Biochemist: The target is a DUF3718 domain-containing protein from Pseudomonadota: MVKIIGAALSLVFSIGAQASEFNWGELKRERIELELPLLTIQGSKGLLACAYVDVKTCEKTGEACAIVSGVKTHDDMLQRPVTQVSKAARQLGVETGMSGAQALHILR

The starting nanobody, numbered sequentially along its chain, is: EVQLVESGGGQVETGGSLRLSCQASGSTDKIESTAWFRQRPGKEREFVATIYLDGDSTTYGSSVKGRFTISRDNAKSTVYLQMNSLKPEDTAVYYCYAEYNRSDSWGQGTQVTVSS

Structural biologist: Every structure and outcome here comes from computation, with no affinity measured.

Biochemist: Would the Y52K, Y100G variant be expected to bind less well than the starting baseline?

Structural biologist: Yes, far less well, with no reliable pose predicted. The binder's Y52, in CDR2, hydrogen-bonds to the backbone of target G97, M98 and S99, while its Y100 only grazes the target. Losing Y52 is the likelier cause, though this pair cannot establish that.

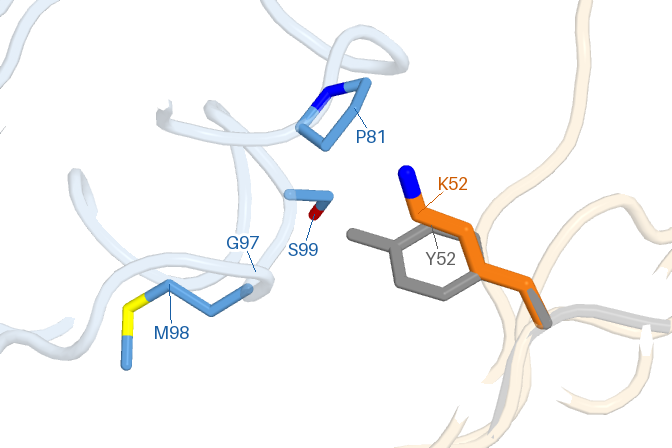
Y52K overlaid on the earlier pose near target G97, M98 and S99, with the old side chain gray, the new orange and target residues blue. Each close-up shows one of several predicted models, with close polar atoms joined by dashes; the text goes by what most predictions agree on, which may be fewer bonds.

Biochemist: Do E99L and S103Y, both in CDR3, damage the modelled interface?

Structural biologist: No, they likely benefit binding greatly, and become the baseline. Binder position 99 trades hydrogen bonds to target S99 and Q102 for packing against L78, Q79 and A101, a largely nonpolar patch that plausibly suits leucine. The new tyrosine loses a hydrogen bond to target S20 but lies against S20 and E21. Neither replacement can take sole credit.

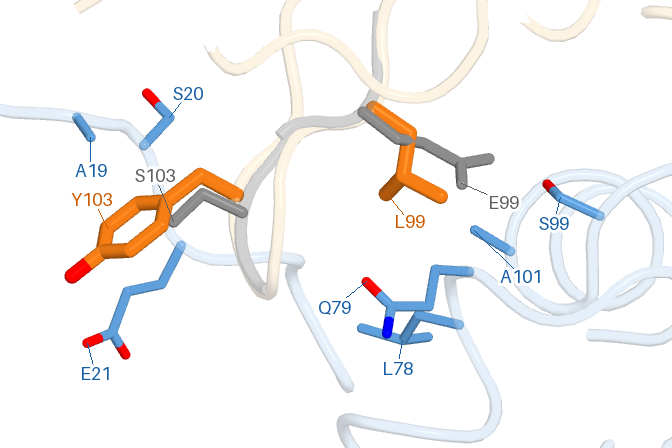
E99L and S103Y with target S20, E21, L78, Q79 and A101.

Biochemist: Are R102T and Y103V a predicted gain or loss?

Structural biologist: Seemingly a gain, so both carry forward. Threonine swaps arginine's salt bridge to target E21 for a hydrogen bond and keeps the backbone pairing with F22. Valine adds packing on target A19. Compact side chains may fit this target loop better.

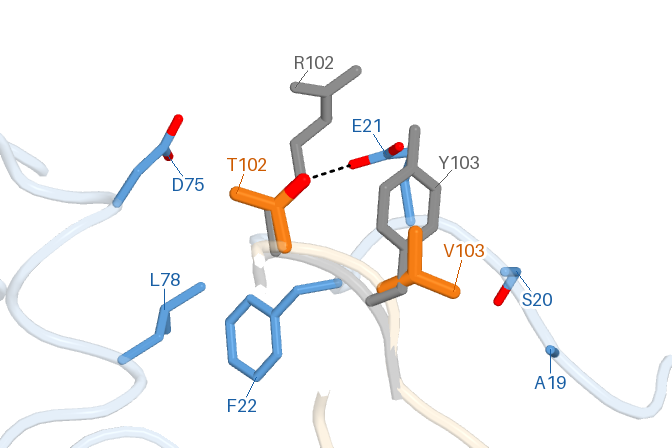
R102T and Y103V with target A19, S20, E21, F22 and D75.

Biochemist: Going by the predictions, would I regret ordering V103R?

Structural biologist: Probably; modelled binding gets worse. Arginine gains a salt bridge to target E21 and a hydrogen bond to A19's backbone, but gives up valine's packing on A19. Binder T59 also loses a hydrogen bond to target T96. Exposed charge pairs often gain little, since water competes for them.

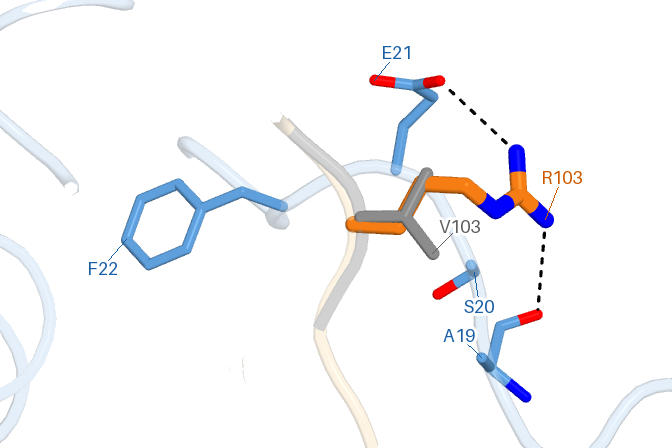
V103R with target A19, S20 and E21.

Biochemist: Does D104F strengthen or weaken the predicted complex?

Structural biologist: It weakens it greatly. This CDR3 position keeps its backbone bond to target S20 and its contact with F22, and the ring adds packing on S20 and H105. But contacts elsewhere vanish, including binder E44's salt bridge to target K45, so the bulk may unsettle the fit.

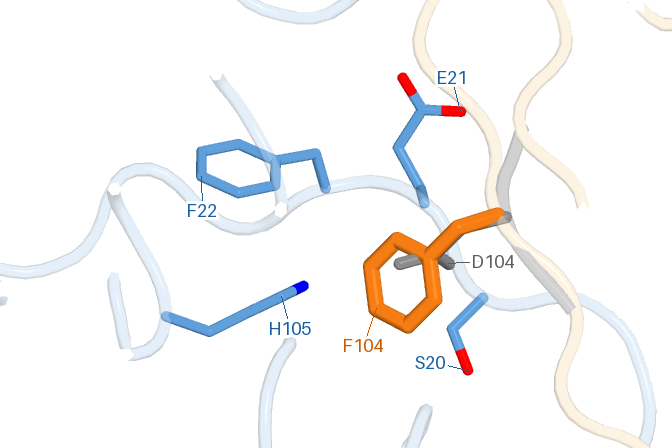
D104F with target S20, F22 and H105.

Biochemist: Comment on whether Y52N favors or disfavors predicted binding.

Structural biologist: It strongly disfavors it, leaving no trustworthy pose. The tyrosine rests on target P81 and G97 while bonding to the backbone from G97 to S99. Asparagine, like lysine, can donate hydrogen bonds, so the ring's shape and reach probably matter.

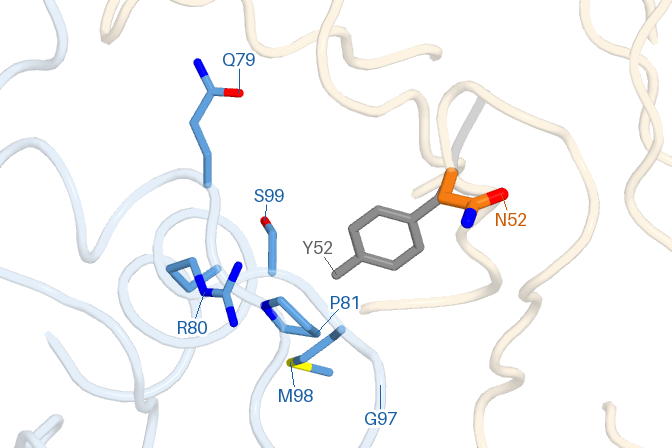
Y52N overlaid on the earlier pose near target P81, G97, M98 and S99.

Biochemist: Would the D104E variant be expected to bind less well than the baseline?

Structural biologist: No, it is predicted to bind better, and becomes the baseline. Glutamate keeps the contacts with target S20 and F22, and its extra methylene apparently lets it hydrogen-bond to target H105. Binder Y97 loses its own bond to that histidine, while binder T102 gains packing on target L78.

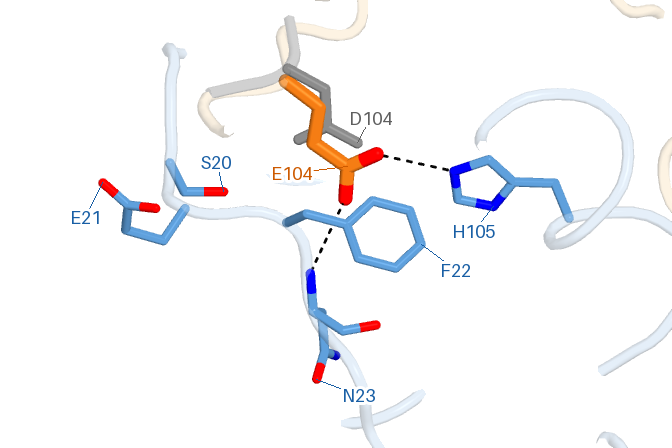
D104E with target S20, F22 and H105.

Biochemist: Does A35V damage the modelled interface?

Structural biologist: Yes, binding likely suffers badly, and no dependable pose emerges. This CDR1 alanine sits against Q102 on a target helix, where there may be no room for a branched side chain.

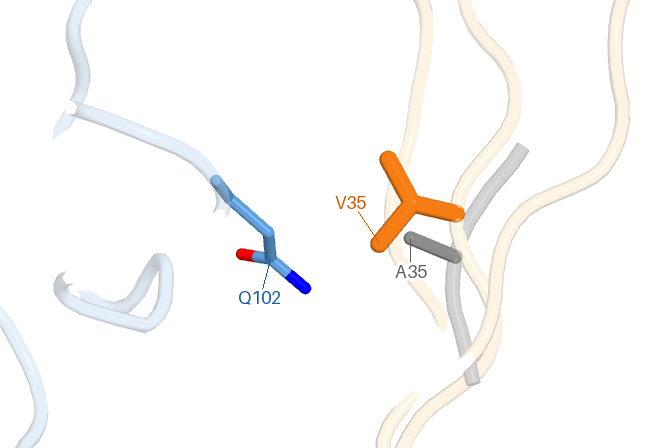
A35V with target Q102.

Biochemist: Are E32D and L53F a predicted gain or loss?

Structural biologist: Seemingly a wash, so the baseline stays. The shorter aspartate in CDR1 nearly loses touch with target Q79, and CDR2 position 53 makes no lasting contact as either residue. Both look peripheral.

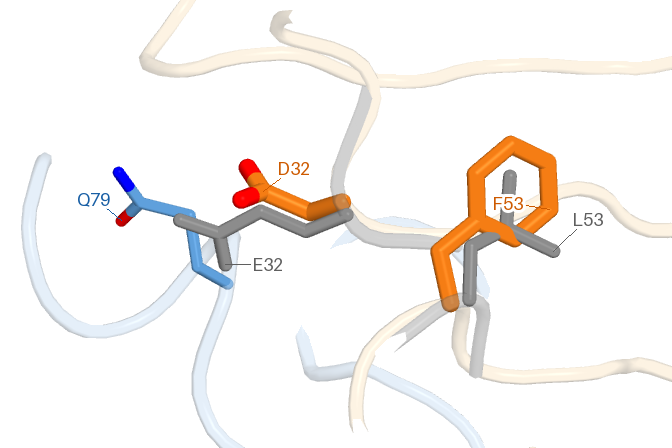
E32D and L53F with target Q79.

Biochemist: Would I regret ordering T59K with E104M?

Structural biologist: Probably; predicted binding gets much worse. Lysine in CDR2 touches target G97 just as threonine does. Methionine cannot keep glutamate's hydrogen bond to target H105, and binder A35, F37 and L99 each lose a contact with that helix. I suspect position 104, but it is not isolated here.

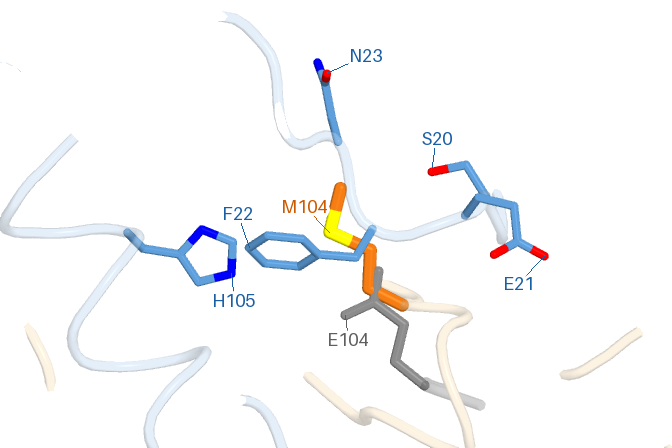
E104M with target S20, F22 and H105.

Biochemist: Do S33N and V103R strengthen or weaken the predicted complex?

Structural biologist: They do neither, and are not kept. Asparagine in CDR1 hydrogen-bonds to target Q102, which serine only brushes. Arginine again pairs with target E21 and loses packing on A19. The new bond may offset arginine's cost, although the baseline has also changed since that earlier trial.

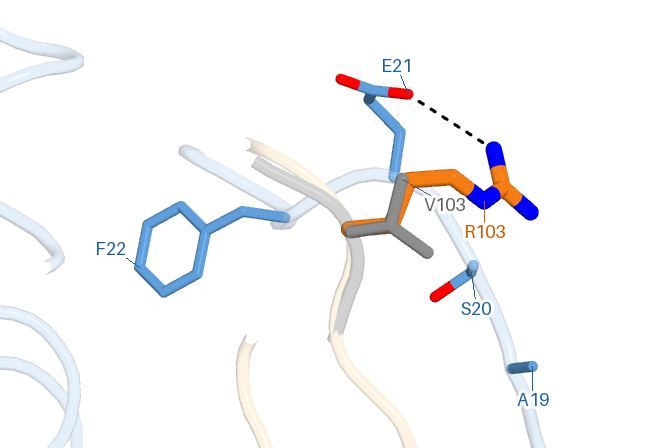
V103R with target A19, S20 and E21.

Biochemist: Comment on whether Y100S with E104L favors or disfavors predicted binding.

Structural biologist: It disfavors it heavily. Serine gives up only a glancing contact with target Q79, but leucine loses both the bond to target H105 and the packing on F22. Like phenylalanine and methionine, it suggests that binder position 104 prefers an acid to a nonpolar group.

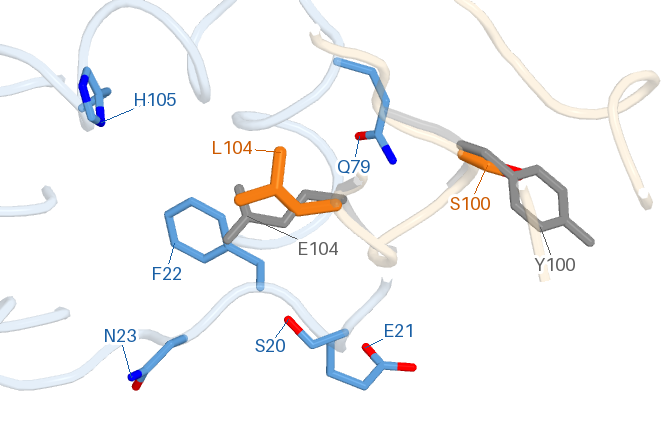
E104L and Y100S with target F22, Q79 and H105.

Biochemist: Would the T59H, T102Y variant be expected to bind less well than the baseline?

Structural biologist: Yes, the prediction is weaker. Histidine gains a hydrogen bond to the backbone of target T96. Tyrosine touches target Q79 but loses threonine's bond to E21 and packing on L78, and neighboring binder N101 loses its backbone bond to Q79. The ring may crowd CDR3, though either replacement could be responsible.

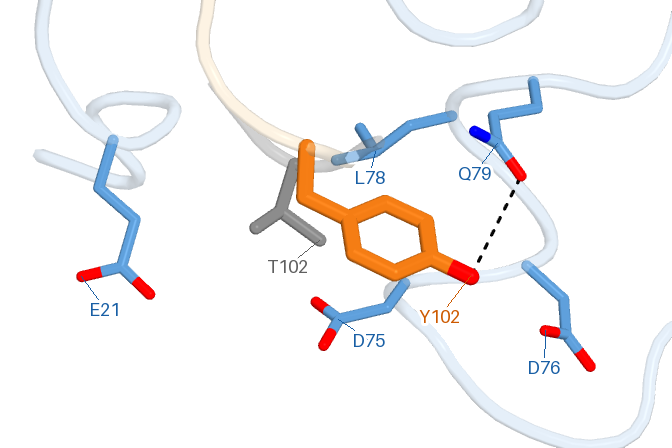
T102Y with target E21, D75, L78 and Q79.

Biochemist: Do Y97M and S105M damage the modelled interface?

Structural biologist: Yes, binding likely suffers severely. The binder's Y97, at the base of CDR3, lies against target Q102 and H105, whereas methionine reaches only Q102. Binder position 105 touches target A19 either way, so the missing ring is the more evident suspect.

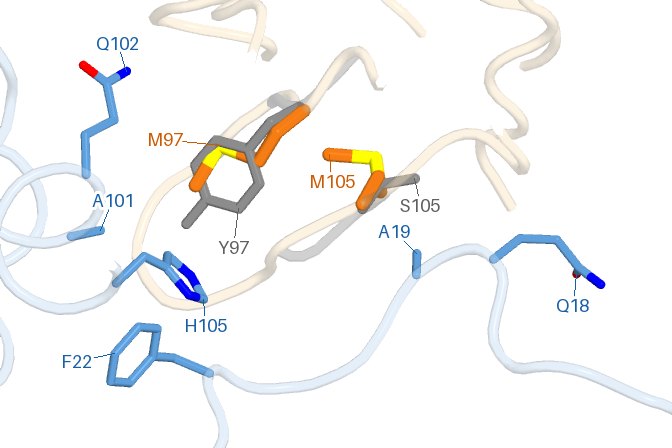
Y97M and S105M with target A19, Q102 and H105.

Biochemist: Are T50R and N101Y a predicted gain or loss?

Structural biologist: Seemingly a large loss, with no credible pose. The binder's T50, in CDR2, packs against and hydrogen-bonds to target Q102, and its N101 bonds to target Q79 through the backbone. Arginine may not suit threonine's niche, but tyrosine could also disturb CDR3.

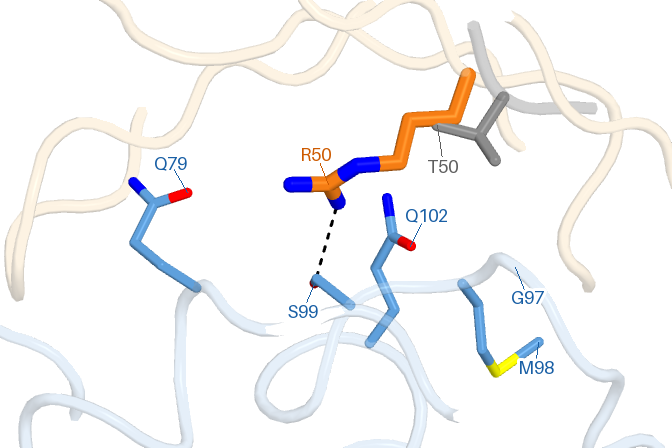
T50R overlaid on the earlier pose near target M98, S99 and Q102.

Biochemist: Would I regret ordering S33I with Y100W?

Structural biologist: Probably; predicted binding is far worse. Both binder positions start with only faint contacts and end with no stable ones. The pose shifts, and binder E32, A35 and F37 lose packing on target Q79, Q102 and H105, respectively. The local contacts don't explain why.

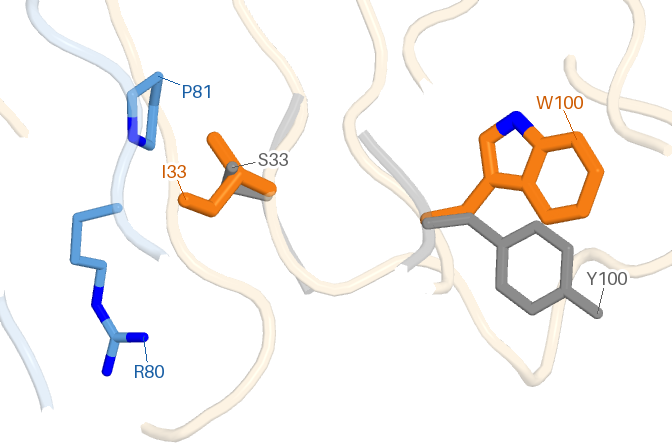
S33I and Y100W near target R80 and P81, with the old binder overlaid on the new pose.

Biochemist: Do A35H and T50D strengthen or weaken the predicted complex?

Structural biologist: They weaken it sharply, and no convincing pose remains. Both original residues sit against target Q102. Histidine adds bulk there and aspartate adds a charge that may be buried, so either could be at fault.

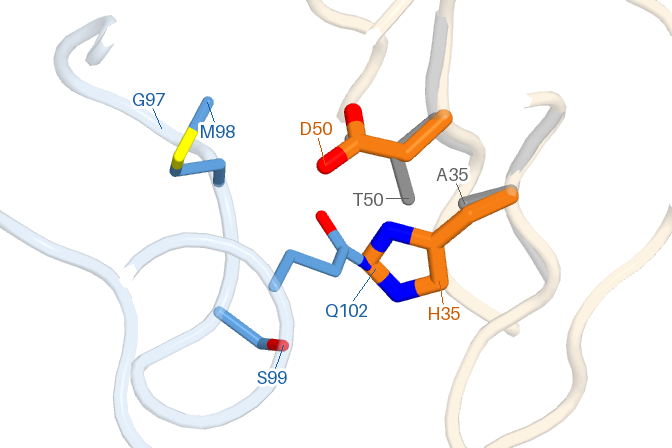
T50D and A35H overlaid on the earlier pose near target S99 and Q102.

Biochemist: Which design comes out best overall?

Structural biologist: The one carrying E99L, R102T, S103V and D104E, predicted to bind far better than the start: EVQLVESGGGQVETGGSLRLSCQASGSTDKIESTAWFRQRPGKEREFVATIYLDGDSTTYGSSVKGRFTISRDNAKSTVYLQMNSLKPEDTAVYYCYALYNTVESWGQGTQVTVSS

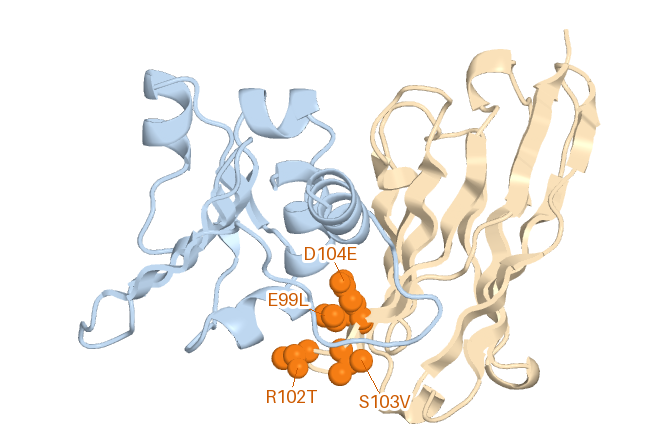
The final complex, with the target pale blue, the binder pale orange and side chains that differ from the start as orange spheres.

Biochemist: So what does this target want from a binder?

Structural biologist: The predictions favor tyrosine at binder position 52 against the target's G97–S99 backbone. Around target Q102 and H105, they favor small A35 and T50 and aromatic Y97 on the binder, alongside framework F37 and W106, which go untested. In CDR3, the favored combination is leucine at 99 against target L78, Q79 and A101, compact threonine and valine at 102 and 103 along the target's A19–F22 loop, and glutamate at 104 reaching target H105.

They argue against bulk or charge beside target Q102, nonpolar residues at binder 104, and giving up the ring at binder 52. Added contacts alone, even a salt bridge to target E21, do not ensure better predicted binding.